The target was a Panacea domain-containing protein from Eikenella: MNDLAYVMAYFCKNYPHKNEISNARLTKMVYLADLFSIETRNIPITKIRWYFDNYGPYVDSIKNEAENNSIFKAIDDETIYGTPKLQIKLADNSLNLSNQSRDYDYILDKVIQETKHLNWNDFIRYVYNTNPVKQGHRYSYLNLNSAENHSKP

The starting design was a minibinder of 64 residues: QENIDPDKEKKELIKWALEQAGEKSDEEIAEYSKNNPSAFALFDLDPGPSEENAVKVIRKIIKQ

Here is the predicted structure of the unmutated complex.
């Protein structure tokens, strides 16, 4: 399982509010995972080049993985406004991740712990308050490496 | 560098929708949404044609 698929599966399995996992939410959660990984380990988990799009950090990679990898089920749904909302779930809820555990699992747990209690408005505010978004320009690639000013050892 | 406040943008969007958007064309609503993109992140929209989704959100707000 590649890193992106693993991270997505980890969140689908362990996020307590599974019915709230939309393409939009999962994309921001993977963004936070890469950001937290750079902050703690100096390397990202995924190879995604994050973009500051209309609705904050975004790439198509999460949607594409959910639609093209059989471990996931992408479900077309609607918001209360009648707009499209793609839900993402594990195809098989019994999927065993414990035999594939990664040394970055604790970072994924931190993402869940920091976000599981936030309503959607507070979650979006949380994402917009991250340094790459605050320091970035809309319609440009985000700089997740806040350590650009640091010498490496 | 950018001072982005999604909650403020959402409040202003809702106020504008209730006070003015009923007299606006879909094109005028879409143009307003381009100037307030952070607010629409708060509606959990699937990323895609944002103008069409913005019009649907605004028309629904007016009807409520």
């Amino acid at each position: 399982m590649n890193d992106l698929a693993y991270v997505m599966a980890y969140f689908c399995k362990n996020y307590p509010h599974k019915n709230e996992i939309s393409n939009a939410r999962l994309t921001k959660m993977v963004y936070l995972a890469d950001l937290f990984s750079i902050e703690t380990r100096n390397i990202p988990i995924t190879k995604i080049r994050w973009y500051f799009d209309n609705y904050g950090p975004y790439v198509d990679s999460i949607k594409n993985e959910a639609e093209n990898n059989s471990i996931f089920k992408a479900i077309d749904d609607e918001t209360i406004y009648g707009t499209p909302k793609l839900q993402i779930k594990l195809a098989d809820n019994s999927l065993n991740l414990s035999n594939q555990s990664r040394d970055y699992d604790y970072i994924l747990d931190k993402v869940i712990q920091e976000t599981k209690h936030l309503n959607w408005n507070d979650f979006i505010r949380y994402v917009y308050n991250t340094n790459p978004v605050k320091q970035g320009h809309r319609y440009s690639y985000l700089n997740l490496n806040s350590a650009e000013n640091h010498s490496k050892p | 560098q950018e001072n982005i406040d999604p909650d403020k943008e959402k409040k202003e969007l809702i106020k504008w929708a209730l006070e003015q958007a009923g007299e606006k064309s879909d094109e005028e609503i879409a143009e307003y949404s381009k100037n307030n993109p952070s607010a629409f992140a708060l509606f959990d929209l699937d990323p895609g044609p944002s103008e069409e989704n913005a019009v649907k959100v605004i028309r629904k707000i007016i009807k409520q």

The site on the target combined a largely aromatic surface (F52, Y55, W120, I124, Y128), a stretch from Y81 to L86, and polar groups including S22, N23, R125 and R138. The binder met it with helix 3 and the following loop, flanked by helices 1 and 4. All structures and effects on binding described here were computed, and none was measured in a laboratory. Each variant was compared with the working design, the best found up to that point.

## Variant 1: I4→L and V57→T

Binder I4, in the opening loop, rested against target F52 and Y128, while binder V57, in helix 4, met target Y81. The predicted outcome was essentially no change in affinity, and neither swap was kept. L4 only grazed the target, while T57, shaped like valine, still met Y81. Binder L45 also lost contact with target Y55.

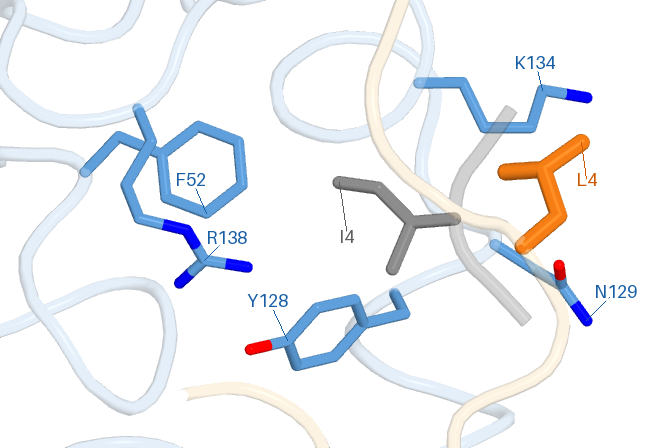
I4→L, with the old side chain gray, the new one orange, and target residues, including F52 and Y128, blue. In every panel, a dashed line is a polar contact in that particular model; only those that persist from model to model count as bonds in the text.

## Variant 2: E2→R

Binder E2, in the opening loop, brushed target K134, G136, H137 and R138. Modelled binding moved downward, and the swap was dropped. The variant could not be placed reliably on the target, but arginine may have been repelled by this positively charged patch.

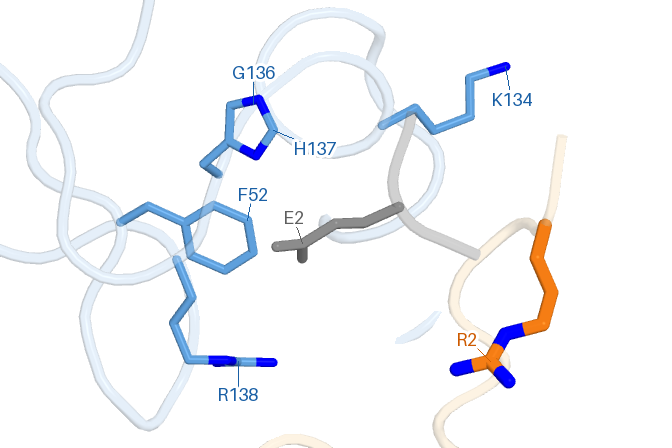
E2→R, overlaid on the earlier pose near target K134, H137 and R138.

## Variant 3: E2→H and K10→I

Binder E2 lay near target K134, and binder K10, in helix 1, hydrogen-bonded to target N121. Predicted affinity was reduced, and the pair was discarded. No dependable pose emerged. Isoleucine could not have supplied lysine's hydrogen bond, although either swap might have been responsible.

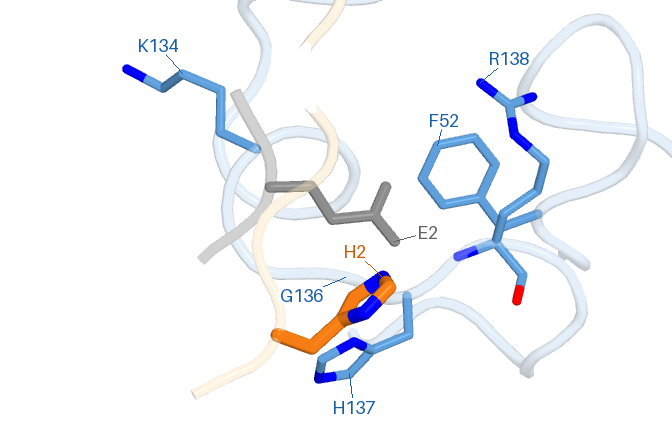
E2→H, overlaid on the earlier pose near target K134, H137 and R138.

## Variant 4: V57→R

Binder V57 sat against target Y81. With arginine there, the binder was predicted to underperform the working design, so valine stayed. The new contacts were uncertain. Since threonine had been tolerated, a long, charged side chain may have fitted less well than a compact one.

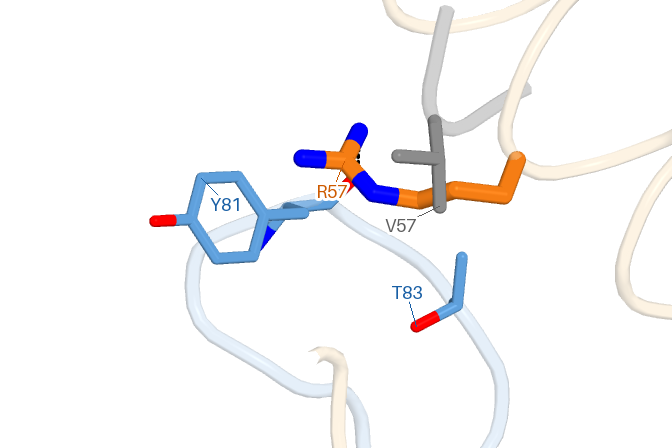
V57→R beside target Y81 and T83.

## Variant 5: L42→V

Binder L42, in helix 3, leaned on target N121 and I124. The variant was expected to bind about as strongly, and was not adopted. V42 lost I124 but kept N121 and made a backbone hydrogen bond to target W120. New contacts from binder P6 and D7 may have helped offset the shorter side chain.

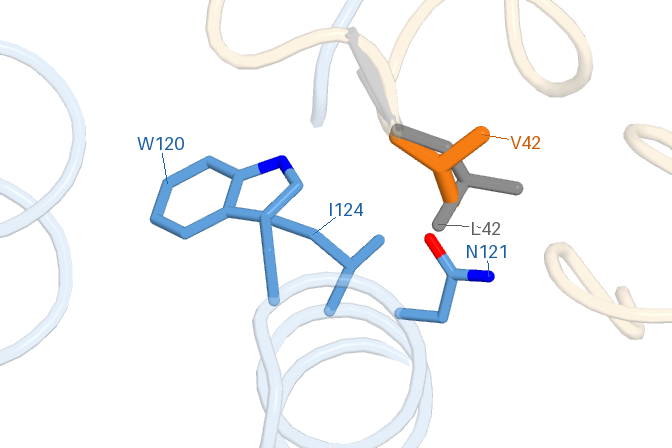
L42→V beside target W120, N121 and I124.

## Variant 6: S38→H

Binder S38, in helix 3, touched target Y128 and hydrogen-bonded to target R138. The prediction was for little change in affinity, and serine remained. H38 reached target F52, N54, Y128 and R138, hydrogen-bonding to Y128 and the N54 backbone. These contacts did not explain the lack of a gain.

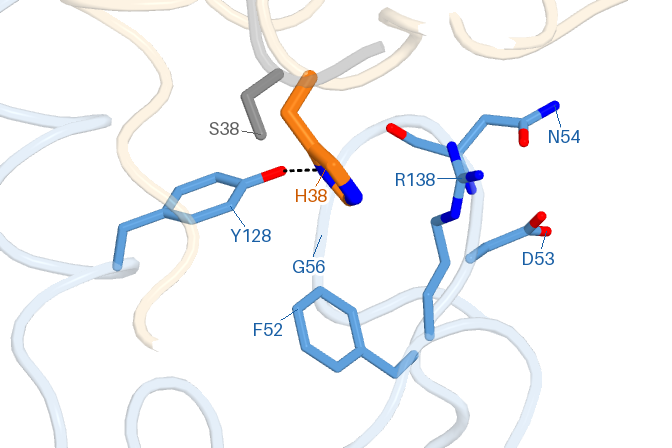
S38→H among target F52, N54, Y128 and R138.

## Variant 7: S38→V

This swap removed the hydroxyl of binder S38, the partner of target R138. Computed binding moved neither clearly up nor down, and the swap was set aside. V38 still touched target Y128 but lost the hydrogen bond, while contacts around binder helix 1 shifted. That bond therefore seemed dispensable.

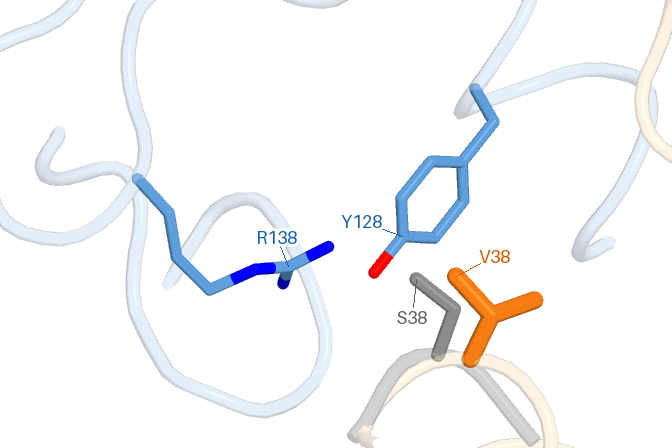
S38→V beside target Y128 and R138.

## Variant 8: S38→A and D44→E

Binder S38 contacted target Y128 and R138. Binder D44, in the loop after helix 3, hydrogen-bonded to target S22, lay against W120 and formed a salt bridge with K85. Predicted affinity was about unchanged, and neither swap was retained. A38 kept only the Y128 contact, while E44 reproduced aspartate's interactions, presumably because both carry a carboxylate.

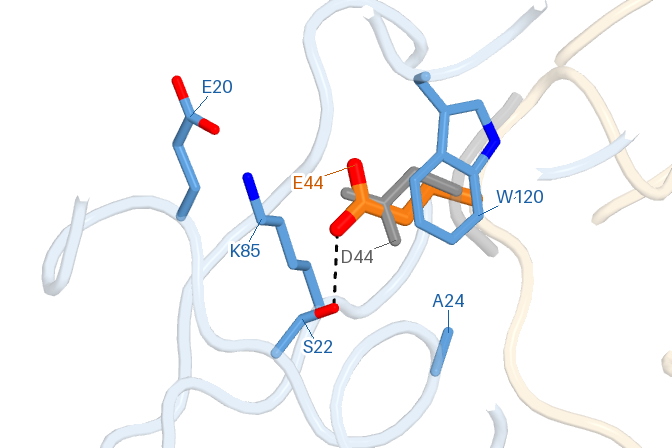
D44→E beside target S22, K85 and W120.

## Variant 9: A41→M

Binder A41, in helix 3, touched target Y55 and made a backbone hydrogen bond to target W120. The methionine variant roughly matched the working design in predicted binding and was not kept. Its pose was uncertain, so how the larger side chain might fit remained unclear.

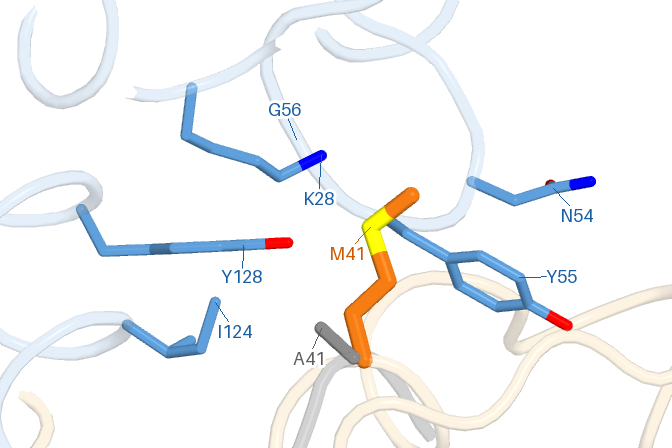
A41→M, overlaid on the earlier pose near target Y55, I124 and Y128.

## Variant 10: P37→D and S50→I

Binder P37, in helix 3, rested on target N54 and R138, whereas binder S50, in helix 4, scarcely reached target Y55. The variant was expected to bind less strongly and was rejected. It had no reliable pose. Losing proline's rigid ring may have mattered, but the two effects could not be separated.

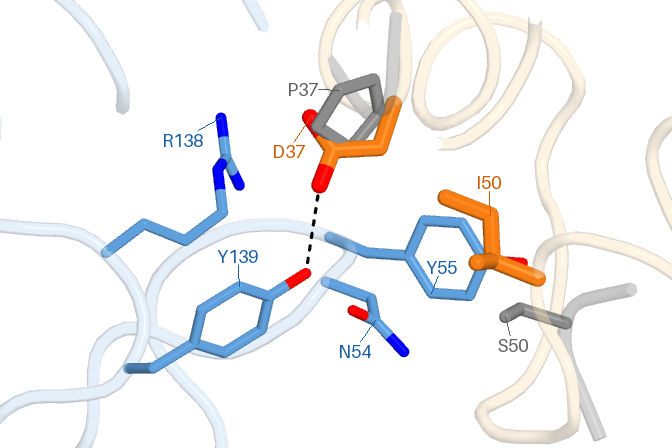
P37→D and S50→I near target N54, Y55 and R138.

## Variant 11: A41→N and L42→R

Binder A41 contacted target Y55 and W120, and its neighbour L42 met target N121 and I124. The predicted outcome was a loss of affinity, and both swaps were dropped. The new contacts could not be assigned. Larger polar side chains were plausibly costly to bury against this largely nonpolar surface.

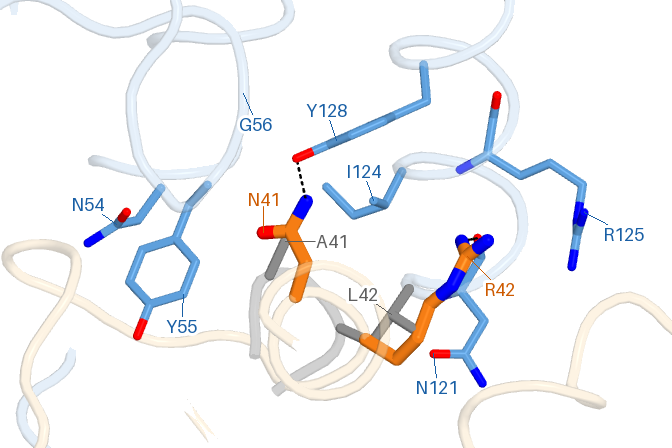
A41→N and L42→R near target Y55, N121, I124 and Y128.

## Variant 12: A41→S and D46→E

Binder A41 lay against target Y55. Binder D46, in the loop after helix 3, hydrogen-bonded to target N23 and, backbone to backbone, to target P84. Modelled binding moved upward, and both swaps entered the working design.

S41 kept alanine's contacts and added a hydrogen bond to target Y128, which binder S38 no longer touched. E46 retained N23, lay along target P84, K85 and L86, and hydrogen-bonded to the backbone of L86 in place of P84. The added hydroxyl, the longer acid or both could have produced the gain.

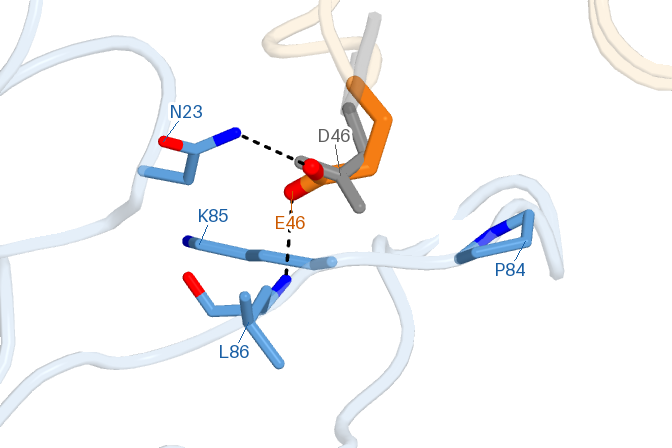
D46→E beside target N23, P84, K85 and L86.

## Variant 13: L42→D and K56→F

Binder L42 touched target N121 and I124, and binder K56, in helix 4, touched target T83. Predicted affinity was sharply reduced, and the pair was discarded. No trustworthy pose was found. Placing a charge against nonpolar I124 was a likely cause, though K56→F may have contributed.

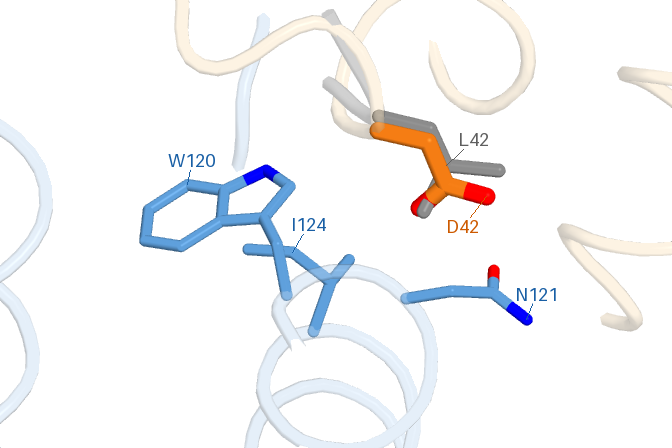
L42→D beside target W120, N121 and I124.

## Variant 14: D44→E

In the working design, binder D44 still contacted target W120 and paired with K85, but lacked its hydrogen bond to target S22. The glutamate variant was predicted to outbind that design and replaced it.

E44 regained S22 and stayed against K85 and W120, though without the salt bridge. Binder S38 also returned to target Y128. The extra reach probably helped here because there was a bond to restore, whereas in variant 8 aspartate had already made it.

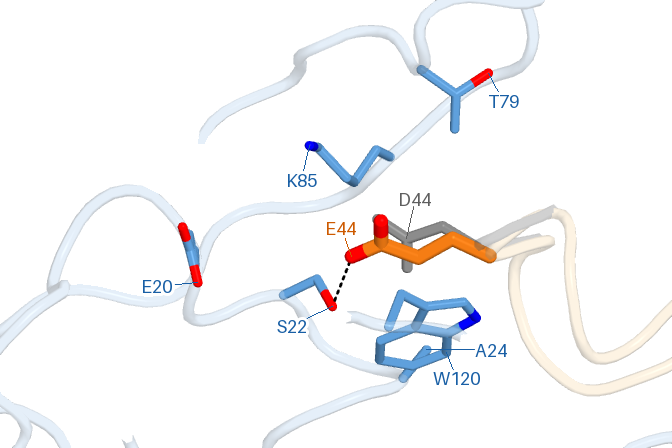
D44→E among target S22, T79, K85 and W120.

## Variant 15: P6→L

Binder P6, in helix 1, sat against target Y128. With leucine there, the binder was expected to bind far less strongly, so the working design stood. The pose was unreliable, leaving no contacts to explain the drop.

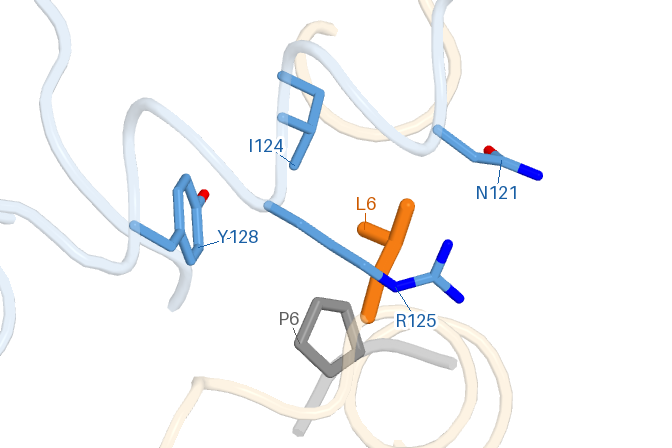
P6→L near target I124, R125 and Y128.

## Variant 16: E2→H

Binder E2 now only skimmed target K134. The predicted outcome was a gain of affinity, and the swap was carried forward. H2 made no consistent contact with the target, so the interface offered no explanation. The earlier loss with this swap, in variant 3, may have reflected K10→I or the different surrounding sequence.

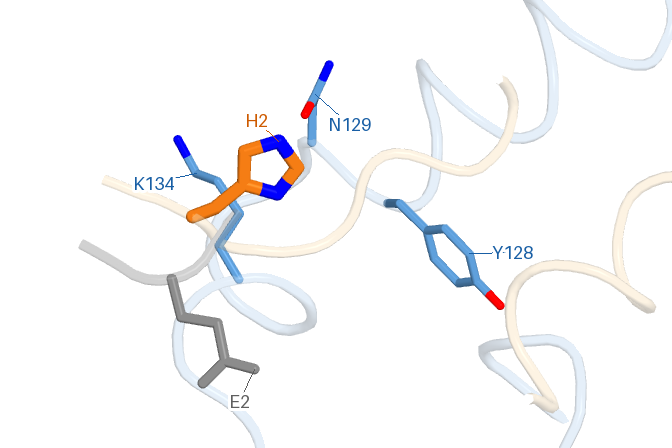
E2→H, with the earlier binder overlaid on the new pose, near target Y128, N129 and K134.

## Variant 17: P6→L and G48→Q

Binder P6 now touched target I124 and Y128, while binder G48, in the loop before helix 4, lightly brushed target D53 and N54. Computed binding moved upward, and both swaps were kept.

L6 lay against target I124, R125 and Y128. Q48 had no stable partner, and binder E46 lost some packing against target K85 and L86. Leucine's broader contact could not by itself explain the gain, given variant 15. Its effect probably depended on H2, Q48 or both.

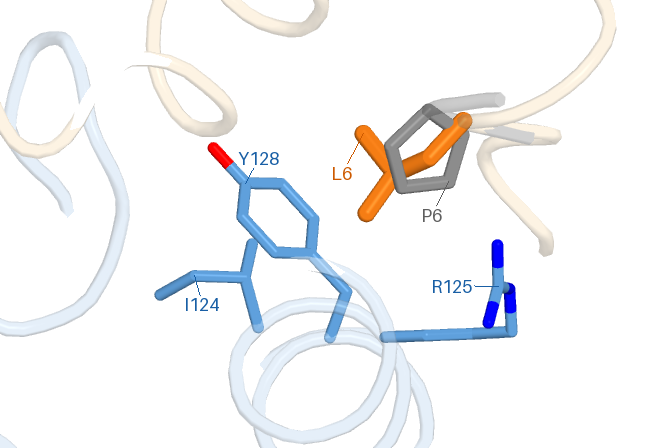
P6→L beside target I124, R125 and Y128.

## What the target favored

Variant 17 was the best design overall, with a confidently modelled interface and far better predicted binding than the start. It carried E2→H, P6→L, A41→S, D44→E, D46→E and G48→Q.

Its sequence was: QHNIDLDKEKKELIKWALEQAGEKSDEEIAEYSKNNPSAFSLFELEPQPSEENAVKVIRKIIKQ

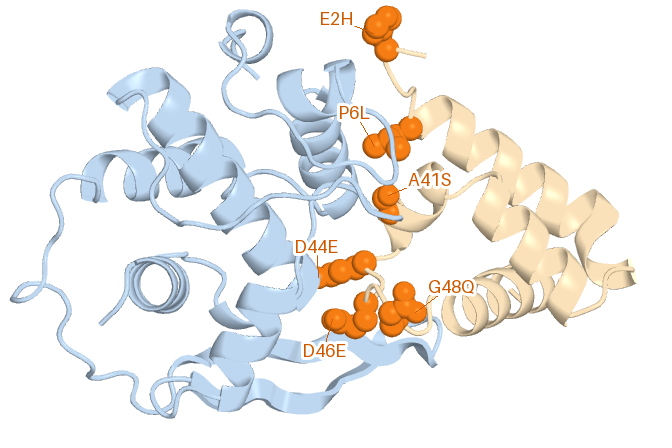
The final complex, with the target pale blue, the binder pale orange and the changed side chains as orange spheres.

The predictions favored long acidic side chains in the loop after helix 3. Binder E44 reached target S22 and, in the final complex, formed a salt bridge with K85, while binder E46 bonded to target N23 and the L86 backbone. A small hydroxyl at binder position 41 appeared to suit target Y128, although S41 and E46 were only introduced together.

Packing carried much of the remaining interface. Binder F40 and L45 met target Y55, binder L42 met target I124, binder P37 met target N54 and R138, and binder F43, V57 and K60 gathered around target Y81. At the edge, binder D7 paired with target R125. Binder position 38 accepted varied side chains, whereas H2 and L6 were favored only in particular sequence contexts.

The predictions favored keeping binder position 42 nonpolar and position 57 compact. They disfavored arginine at 2 or 57 and, on the weaker evidence of paired swaps, a charge at 42 or the loss of P37.